The target is the TfoX N-terminal domain-containing protein from Planctomycetia, and the binder is a small helical protein.

Target sequence: MPYDADVAALVRPFLEGQSGVEEKRMFGGVVFMLQDHMCVGVWKHWVILRLGAAAAGEALALPTIEECDITGRPMAGWVMLDPDRLDDPAELAAWVELAADFVRTLPPKPAKKKASKSRRTND
Starting binder sequence: DEFEDDDEDEEEIYERQFKKMMAMLERQAKENGVSPETFPEVREILKSLFRRLRSEDPEEAEEYFEEAEDSFEDFIAELIWEFAQAQ

Modelled complex:
């Protein structure tokens, strides 16, 4: 299933102003990278949040938060939500910032000079 | 032309796509130096995803595993890295 571009458009403003953000198409969805780490994903109508094991465990107590199972099995440290189920649009911004906060605590990835020749237009 | 694949039966298509996915995983695991503890986790995640897509949306599975192979291989690389961080 392709991702819902309208959902990606809801998420994008909350990340694009931050240093080190890159948006990548990945396996029928889109992932917003922060500092080269996966941070927030969009798959179908779901917003997928990388919160880390502790915060994900706490978030799952909330009725609007579901286990991230896009791969067919739960992924520890990741949750997902349907933005249409949020009562307040500001809640989405708060969830995205919580994911960004977690990702900023991660160690830097090793520098990778991939032989990617798709730097045609800064797309 | 890509329509020549219409002569394959469903089992042959399934096996071809699965084999491609596993080849990508092996290549990325070798390039990234994945640990013996991480590889089975990533493998099981990918197998579950493959089965889910083949079962629920086989036309989308063909798009993702045949036509967008570079994107899928990049996804595998990111999974490997993410599981290395979880150690």
């Amino acid at each position: 299933m392709p991702y819902d571009a309208d959902v990606a458009a809801l998420v994008r403003p909350f990340l694009e102003g931050q240093s080190g953000v890159e948006e990548k198409r990945m396996f029928g969805g889109v992932v917003f990278m922060l500092q080269d780490h996966m941070c927030v994903g969009v798959w179908k109508h779901w917003v997928i949040l990388r919160l880390g094991a502790a915060a994900a465990g706490e978030a799952l107590a909330l009725p609007t938060i579901e286990e991230c199972d896009i791969t067919g099995r739960p992924m520890a440290g990741w949750v997902m939500l349907d933005p249409d189920r949020l009562d307040d649009p500001a809640e989405l911004a708060a969830w995205v910032e919580l994911a960004a906060d977690f990702v900023r605590t991660l160690p830097p990835k090793p520098a990778k000079k991939k032989a990617s020749k798709s730097r045609r237009t800064n797309d | 032309d890509e329509f020549e694949d219409d002569d394959e039966d469903e089992e042959e298509i399934y096996e071809r796509q699965f084999k491609k996915m596993m080849a990508m995983l092996e290549r990325q695991a070798k390039e990234n130096g994945v640990s013996p503890e991480t590889f089975p986790e990533v493998r099981e995640i990918l197998k579950s995803l493959f089965r889910r897509l083949r079962s629920e949306d086989p036309e989308e599975a063909e798009e993702y595993f045949e036509e967008a192979e570079d994107s899928f291989e990049d996804f595998i690389a990111e999974l490997i890295w993410e599981f290395a961080q979880a150690q």

Every structure and outcome below is computed rather than measured, and real experiments could disagree with these predictions about binding.

The starting design serves as the first working design, and this variant makes three replacements in it: glutamate 44 to tyrosine, leucine 49 to phenylalanine and glutamate 82 to leucine. On the binder's second helix, Glu44 lightly touches the target's Arg73, while Leu49 packs against Phe27 and Thr71 and shares a backbone hydrogen bond with Thr71. On the third helix, Glu82 forms a salt bridge with the target's Arg50. Should all three replacements be made, recognition of the target is predicted to deteriorate. The model settles on no reliable pose, so there are no new contacts to read, but leucine 82 has no charge to offer Arg50, which may be part of the cost. The working design stays as it was.

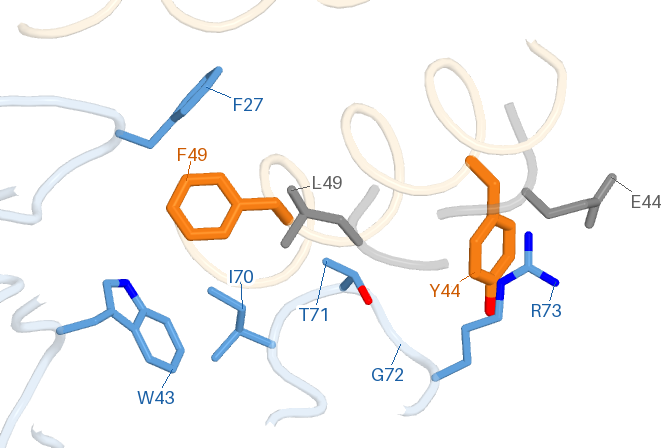
Close-up of leucine 49 to phenylalanine and glutamate 44 to tyrosine, with the old side chains in gray, the new ones in orange and target residues including Phe27, Thr71 and Arg73 in blue. Dashes in these pictures mark polar contacts in a single prediction; only those that persist from model to model count as bonds in the text.

The next variant pairs glutamate 37 to alanine with glutamate 82 to aspartate. Glu37 sits in a loop with no steady contact to the target; Glu82 holds its salt bridge with Arg50. The binder with these two replacements is predicted to match the working design, which is kept. Asp82 still pairs with Arg50, and Ala37 touches nothing, as before. The likely reason is simple: the one charge that matters here is preserved.

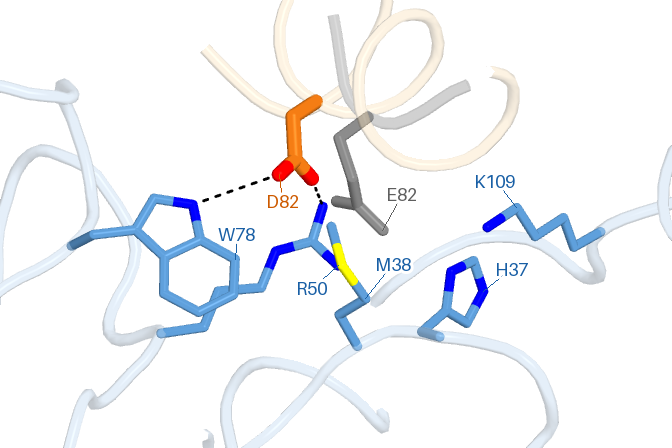
Close-up of glutamate 82 to aspartate, near the target's Arg50, Trp78 and Lys109.

Now isoleucine 45 becomes asparagine and glutamate 60 becomes lysine. Ile45, on the second helix, packs against the target's Thr71 and Arg73; Glu60, on the third, only grazes Pro2. The form of the binder with Asn45 and Lys60 is predicted to grip the target less tightly, and it is set aside. Again no dependable pose emerges. Asparagine gives up isoleucine's hydrophobic surface, which may hurt unless new polar contacts make up for it.

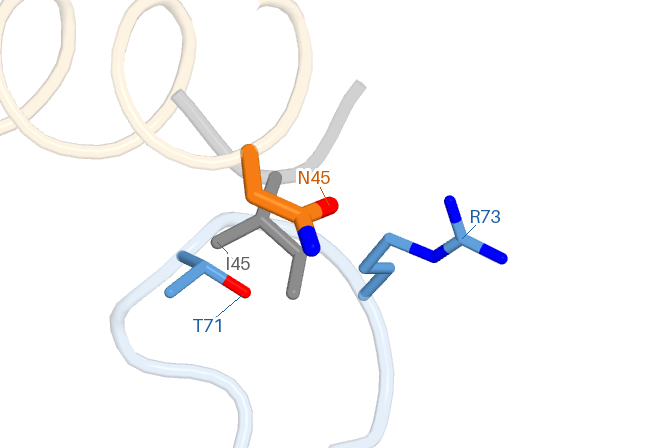
Close-up of isoleucine 45 to asparagine, beside the target's Thr71 and Arg73.

Three replacements follow on the third helix: glutamate 78 to aspartate, tryptophan 81 to glutamate and glutamate 82 to aspartate. Glu78 packs on the target's Met38 and forms a salt bridge with Lys109, Trp81 lies against Lys109 and Pro110, and Glu82 pairs with Arg50. This variant, set against the working design, is predicted to be a far stronger binder of the target, and it becomes the new working design. Asp78 now bridges both Arg50 and Lys109 and hydrogen-bonds to the backbone of Met38. Asp82 keeps Arg50 and adds a hydrogen bond to Trp78, while Glu81 stays only loosely in touch with Arg50 and Leu106. More acid facing a basic patch is a plausible reason. Aspartate 82 brought no gain when tried without the other two, but how the credit divides remains open.

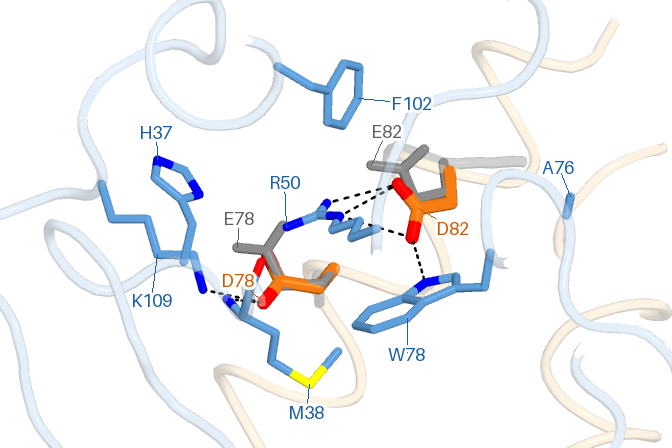
Close-up of glutamate 78 to aspartate and glutamate 82 to aspartate, with the old binder laid onto the new pose and the target's Met38, Arg50, Trp78 and Lys109 drawn.

Phenylalanine 65 to histidine comes together with aspartate 74 to glutamate. Both residues are on the third helix: Phe65 packs on the target's Phe27, and Asp74 makes salt bridges with Lys109 and Lys112. The pair of replacements is expected to weaken binding severely, so the working design stands. No trustworthy pose is left to inspect. Glutamate keeps the negative charge, so the more polar histidine against Phe27 is the likelier suspect, though neither change was tested alone.

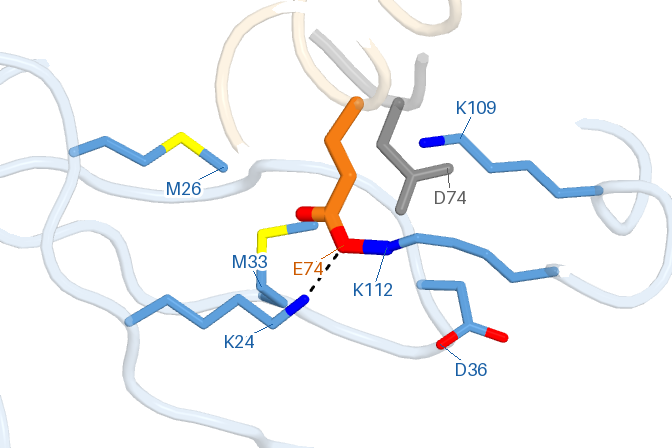
Close-up of aspartate 74 to glutamate, among the target's Met33, Lys109 and Lys112.

Here phenylalanine 75 goes to methionine, glutamate 81 to serine and aspartate 82 to valine. Phe75 packs on the target's Met26, Phe27 and Met38; Glu81 has only loose contacts; Asp82 holds Arg50 and Trp78. Should these replacements be made, recognition of the target is predicted to deteriorate sharply, and none is carried forward. Met75 keeps Met26 and Phe27 but loses Met38, Ser81 has no steady partner, and Val82 merely brushes its surroundings. Uncharged valine cannot replace the salt bridge to Arg50, a likely contributor to the loss.

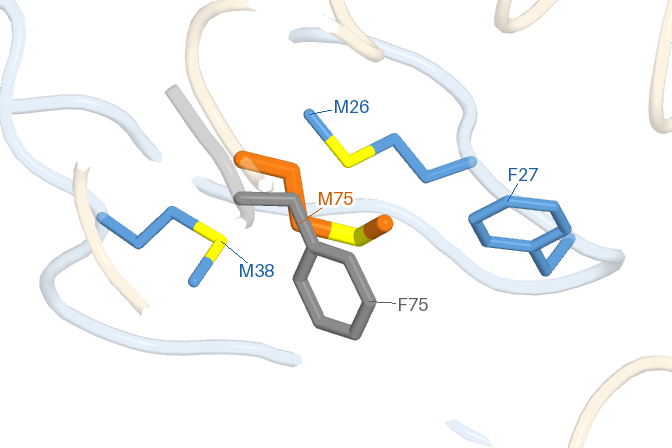
Close-up of phenylalanine 75 to methionine, against the target's Met26, Phe27 and Met38.

Tyrosine 64 to threonine is joined by glutamate 81 to arginine. Tyr64, early in the third helix, packs on the target's Pro2, Phe27 and Gly28, while Glu81 sits loosely by Arg50 and Leu106. The binder with Thr64 and Arg81 is predicted to underperform the working design, which remains in place. Thr64 holds on to Phe27 alone, and Arg81 lingers near Arg50 and Pro107. The small threonine probably covers less of the target than the tyrosine ring, and arginine brings positive charge close to Arg50.

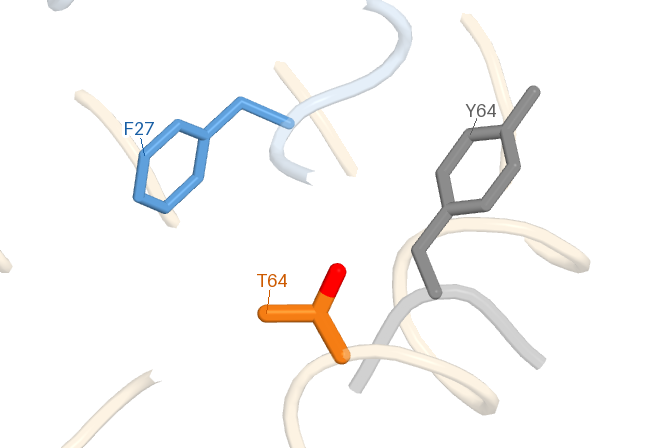
Close-up of tyrosine 64 to threonine, with the old binder laid onto the new pose and the target's Phe27 drawn.

This variant combines leucine 49 to phenylalanine, arginine 52 to glutamine and phenylalanine 72 to isoleucine. Leu49 touches Phe27 and Thr71 and shares its backbone hydrogen bond with Thr71. Arg52 packs on Trp43 and Ile70 and hydrogen-bonds to the backbone of Asp69 and Ile70, despite lying near the target's like-charged Lys44. Phe72 packs on Phe27. This triple form of the binder is predicted to grip the target far less tightly, and it is dropped. Phe49 keeps its contacts and adds Ile70, but Gln52 loses its hydrogen bonds and Ile72 reaches nothing steadily. Those two losses are the plainest explanation, though they cannot be separated.

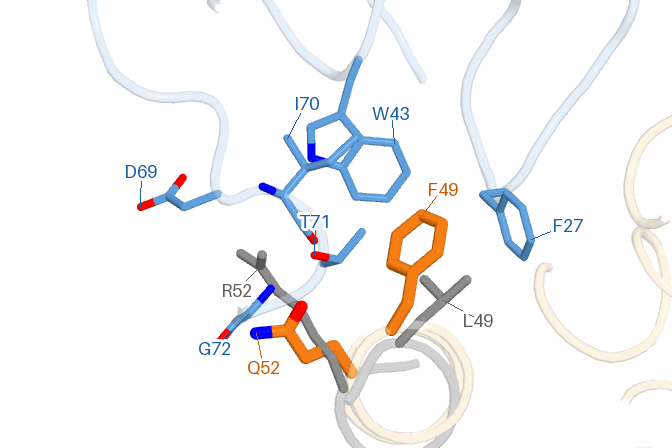
Close-up of arginine 52 to glutamine and leucine 49 to phenylalanine, near the target's Phe27, Trp43, Ile70 and Thr71.

Next come leucine 49 to glutamine, phenylalanine 75 to lysine and glutamate 81 to valine. Leu49 and Phe75 both pack on the target's Phe27, with Phe75 also covering Met26 and Met38; Glu81 is in loose contact. This variant, set against the working design, is predicted to be a much weaker binder of the target, and nothing changes hands. The whole pose shifts. Gln49 still packs on Phe27 and Thr71 but loses the backbone hydrogen bond, Lys75 keeps only Met26 and a hydrogen bond to the backbone of Arg25, and Val81 rests on Lys109. Placing a charged lysine where an aromatic ring met hydrophobic residues probably costs a good deal.

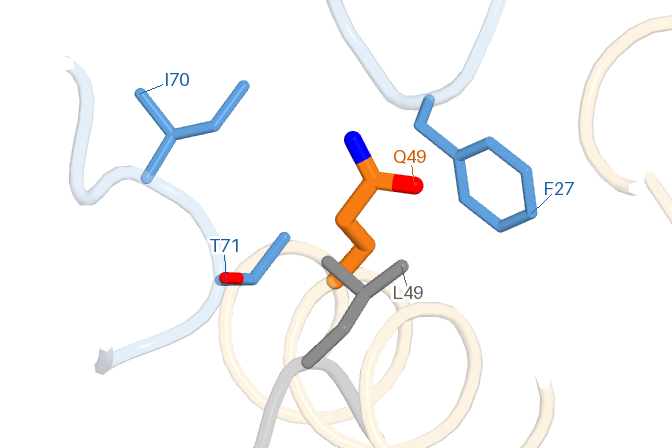
Close-up of leucine 49 to glutamine, beside the target's Phe27, Ile70 and Thr71.

Isoleucine 45 to glutamine and phenylalanine 72 to methionine are made together. Ile45 packs on the target's Thr71 and Arg73, and Phe72 on Phe27. The two replacements are expected to improve binding, and both enter the new working design. Gln45 trades its packing for hydrogen bonds to Thr71 and to the backbone of Pro74, while Met72 stays against Phe27. The new polar contacts may explain the gain, but the pair was not split, so methionine could share in it.

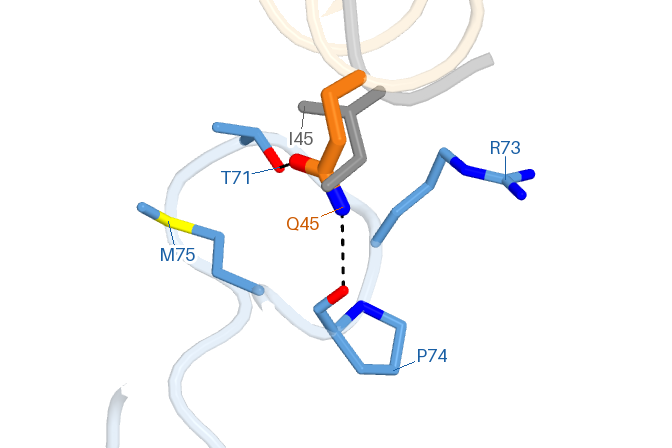
Close-up of isoleucine 45 to glutamine, near the target's Thr71, Arg73, Pro74 and Met75.

Aspartate 7 to proline is paired with leucine 79 to methionine. Asp7, in a loop, has no steady contact with the target, and Leu79, on the third helix, just grazes Met75. Should both be made, recognition of the target is predicted to continue essentially unaltered, so the working design is retained. Neither new residue makes a steady contact, which fits positions that contribute little to the interface.

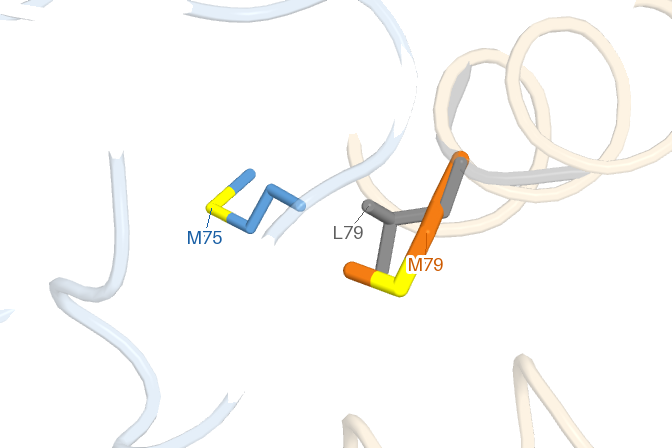
Close-up of leucine 79 to methionine, near the target's Met75.

The replacements here are glutamate 44 to leucine, glutamate 56 to aspartate and phenylalanine 75 to tyrosine. Glu44 packs on the target's Arg73, Glu56 lies loosely by Lys44, and Phe75 covers Met26, Phe27 and Met38. The binder with all three is predicted to underperform the working design by a wide margin, and it is not adopted. Yet Leu44 still packs on Arg73, and Tyr75 retains every one of phenylalanine's partners. The contacts do not account for so large a drop; losing the negative charge beside Arg73 may be one part of it.

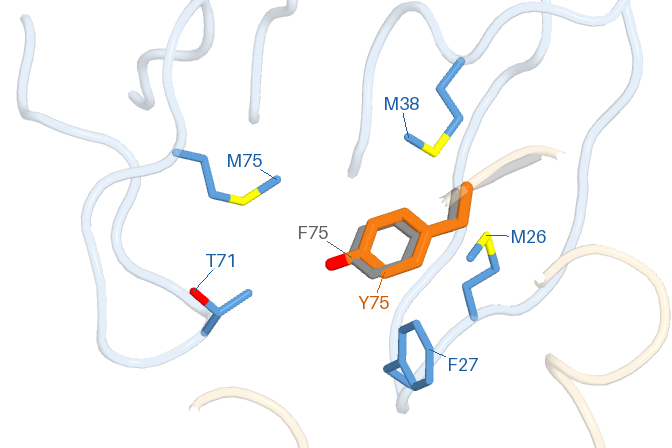
Close-up of phenylalanine 75 to tyrosine, against the target's Met26, Phe27 and Met38.

Glutamate 31 to lysine, glutamate 81 to leucine and phenylalanine 83 to tryptophan make up another variant. Glu31, on the first helix, has no steady contact; Glu81 packs on the target's Leu106; Phe83 packs on Met75 and Ala76. The form of the binder with these replacements is predicted to grip the target less tightly, leaving the working design unchanged. Lys31 gains Pro110 and a hydrogen bond to the backbone of Ala111, but Leu81 has only loose contacts and Trp83 loses its steady ones. The lost packing at position 83 may outweigh what Lys31 gains.

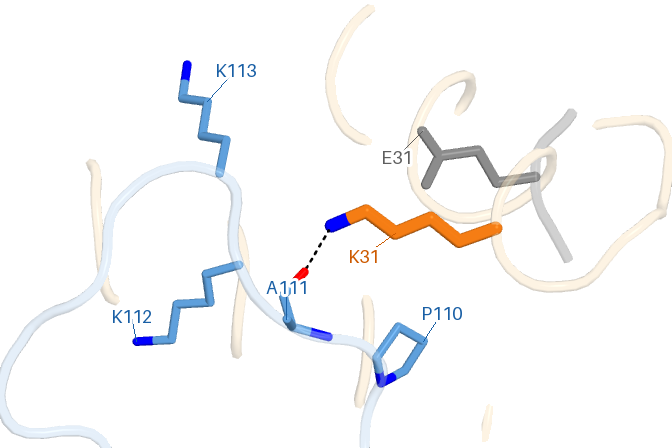
Close-up of glutamate 31 to lysine, near the target's Pro110 and Ala111.

Leucine 49 to valine, aspartate 57 to threonine and alanine 77 to proline are tried at once. Leu49 makes its usual contacts with Phe27 and Thr71, Asp57 hydrogen-bonds to the backbone of the target's Met1 from a loop, and Ala77 sits in the third helix near Lys109. This variant, set against the working design, is predicted to be a far weaker binder of the target, and it goes no further. Val49 keeps all of leucine's contacts, whereas Thr57 and Pro77 have no steady ones. Proline commonly disrupts helices, so position 77 is a reasonable suspect.

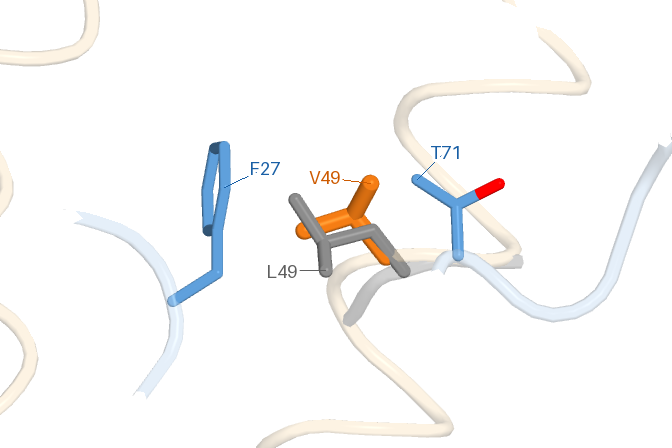
Close-up of leucine 49 to valine, beside the target's Phe27 and Thr71.

Glutamine 45 to tryptophan is combined with glutamate 56 to glutamine. Gln45 hydrogen-bonds to the target's Thr71 and to the backbone of Pro74; Glu56 sits loosely by Lys44. The two together are expected to weaken binding greatly, and the working design keeps its glutamine and glutamate. Trp45 packs on Ile70, Thr71 and Met75, but its hydrogen bonds are gone, as are those that the neighboring Ser48 and Leu49 made with Thr71. The bulky ring has probably disturbed this polar network.

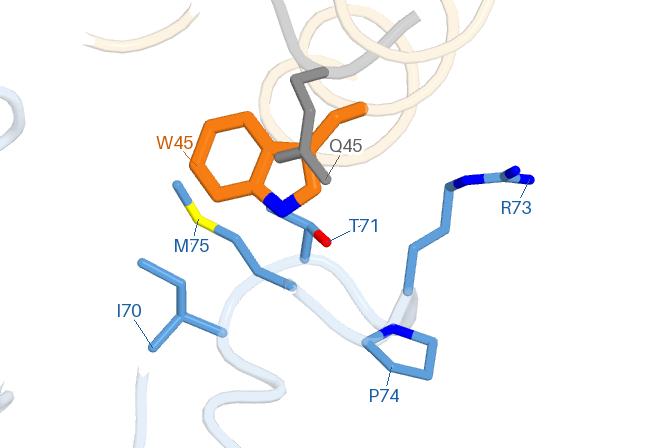
Close-up of glutamine 45 to tryptophan, among the target's Ile70, Thr71, Pro74 and Met75.

In this variant glutamate 44 turns to methionine, aspartate 82 to serine and phenylalanine 83 to isoleucine. Glu44 packs on the target's Arg73, Asp82 pairs with Arg50 and hydrogen-bonds to Trp78, and Phe83 packs on Met75 and Ala76. Should the three be made, recognition of the target is predicted to deteriorate, and the working design holds. Met44 still covers Arg73, and Ser82 hydrogen-bonds to Trp78 and the backbone of Ala76, but Ile83 has no steady contact. Serine's hydrogen bonds probably do not make up for the lost salt bridge to Arg50.

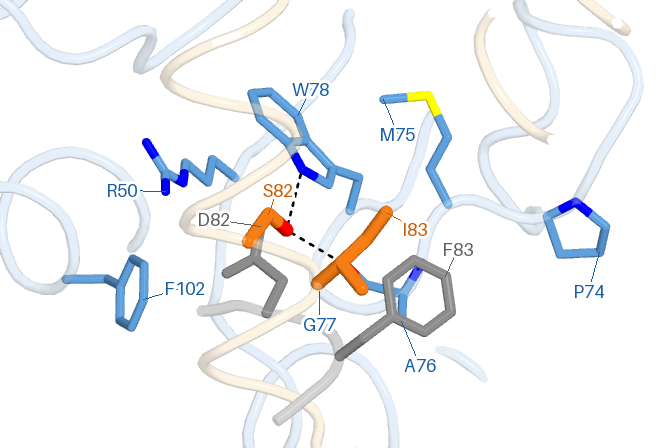
Close-up of aspartate 82 to serine and phenylalanine 83 to isoleucine, near the target's Arg50, Met75, Ala76 and Trp78.

Glutamate 44 to tryptophan is made alongside alanine 68 to glycine. Glu44 packs on the target's Arg73, and Ala68, on the third helix, nestles against Met26 and Phe27. The binder with Trp44 and Gly68 is predicted to fall far short of the working design, so neither replacement is kept. Trp44 packs on Gly72 and Arg73, but Gly68 makes no steady contact, and the backbone hydrogen bond between Leu49 and Thr71 disappears. Glycine has no side chain to pack with, which may explain part of the loss.

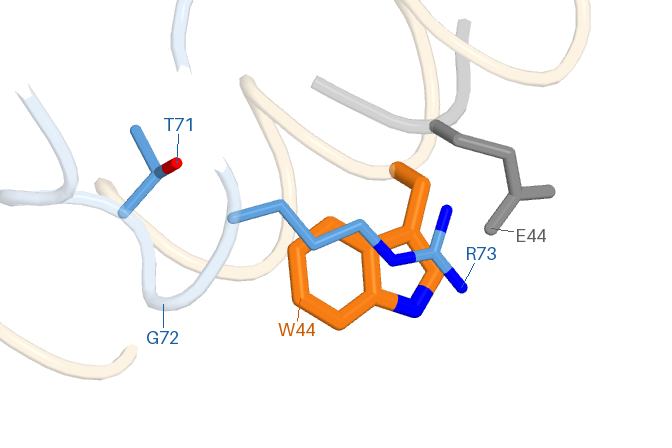
Close-up of glutamate 44 to tryptophan, beside the target's Thr71, Gly72 and Arg73.

The best design overall is therefore the working design carrying Gln45, Met72, Asp78, Glu81 and Asp82, predicted to bind far more strongly than the starting one.

Final binder sequence: DEFEDDDEDEEEIYERQFKKMMAMLERQAKENGVSPETFPEVREQLKSLFRRLRSEDPEEAEEYFEEAEDSMEDFIADLIEDFAQAQ

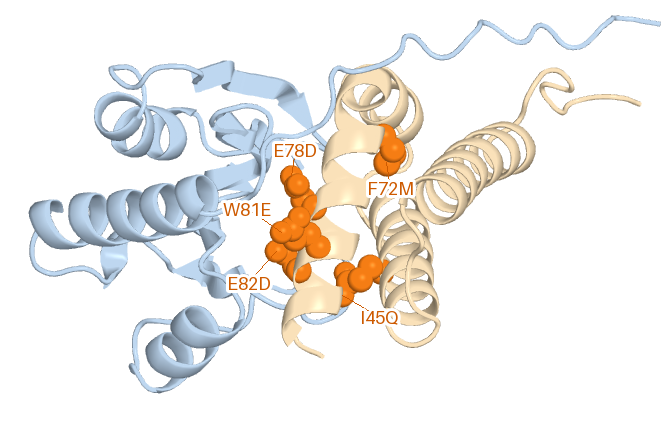
The whole final complex, with the target in pale blue, the binder in pale orange and the side chains that differ from the start shown as orange spheres.

What the predictions favor is a hydrophobic surface around the target's Phe27, bordered by well-placed acids. Leu49, Leu53, Tyr64, Phe65, Ala68, Met72 and Phe75 supply that surface. At 72, phenylalanine and methionine both pack on Phe27, while isoleucine loses the contact. Every variant that changes 49 or 75 falls behind, even when the contacts survive, though always with other edits present.

Acids suit the basic side of the site. Asp74 and Asp78 face lysines, with Asp78 also reaching Arg50, and position 82 appears to need a negative charge for Arg50, with aspartate and glutamate about equally good. Glu44 beside Arg73 is best left alone, since tyrosine, leucine, methionine and tryptophan all appear only in weaker variants. At 45, glutamine's hydrogen bonds look useful, while asparagine and tryptophan feature in losing combinations. Arg52 also merits keeping for its hydrogen bonds to the target's backbone.

The things to avoid are uncharged residues at 82, a lysine at 75, and proline or glycine within the third helix where it meets the target. Because most edits came in groups, these are leanings rather than rules. Positions 7, 37 and 79 seem to matter little, at least for the changes tried.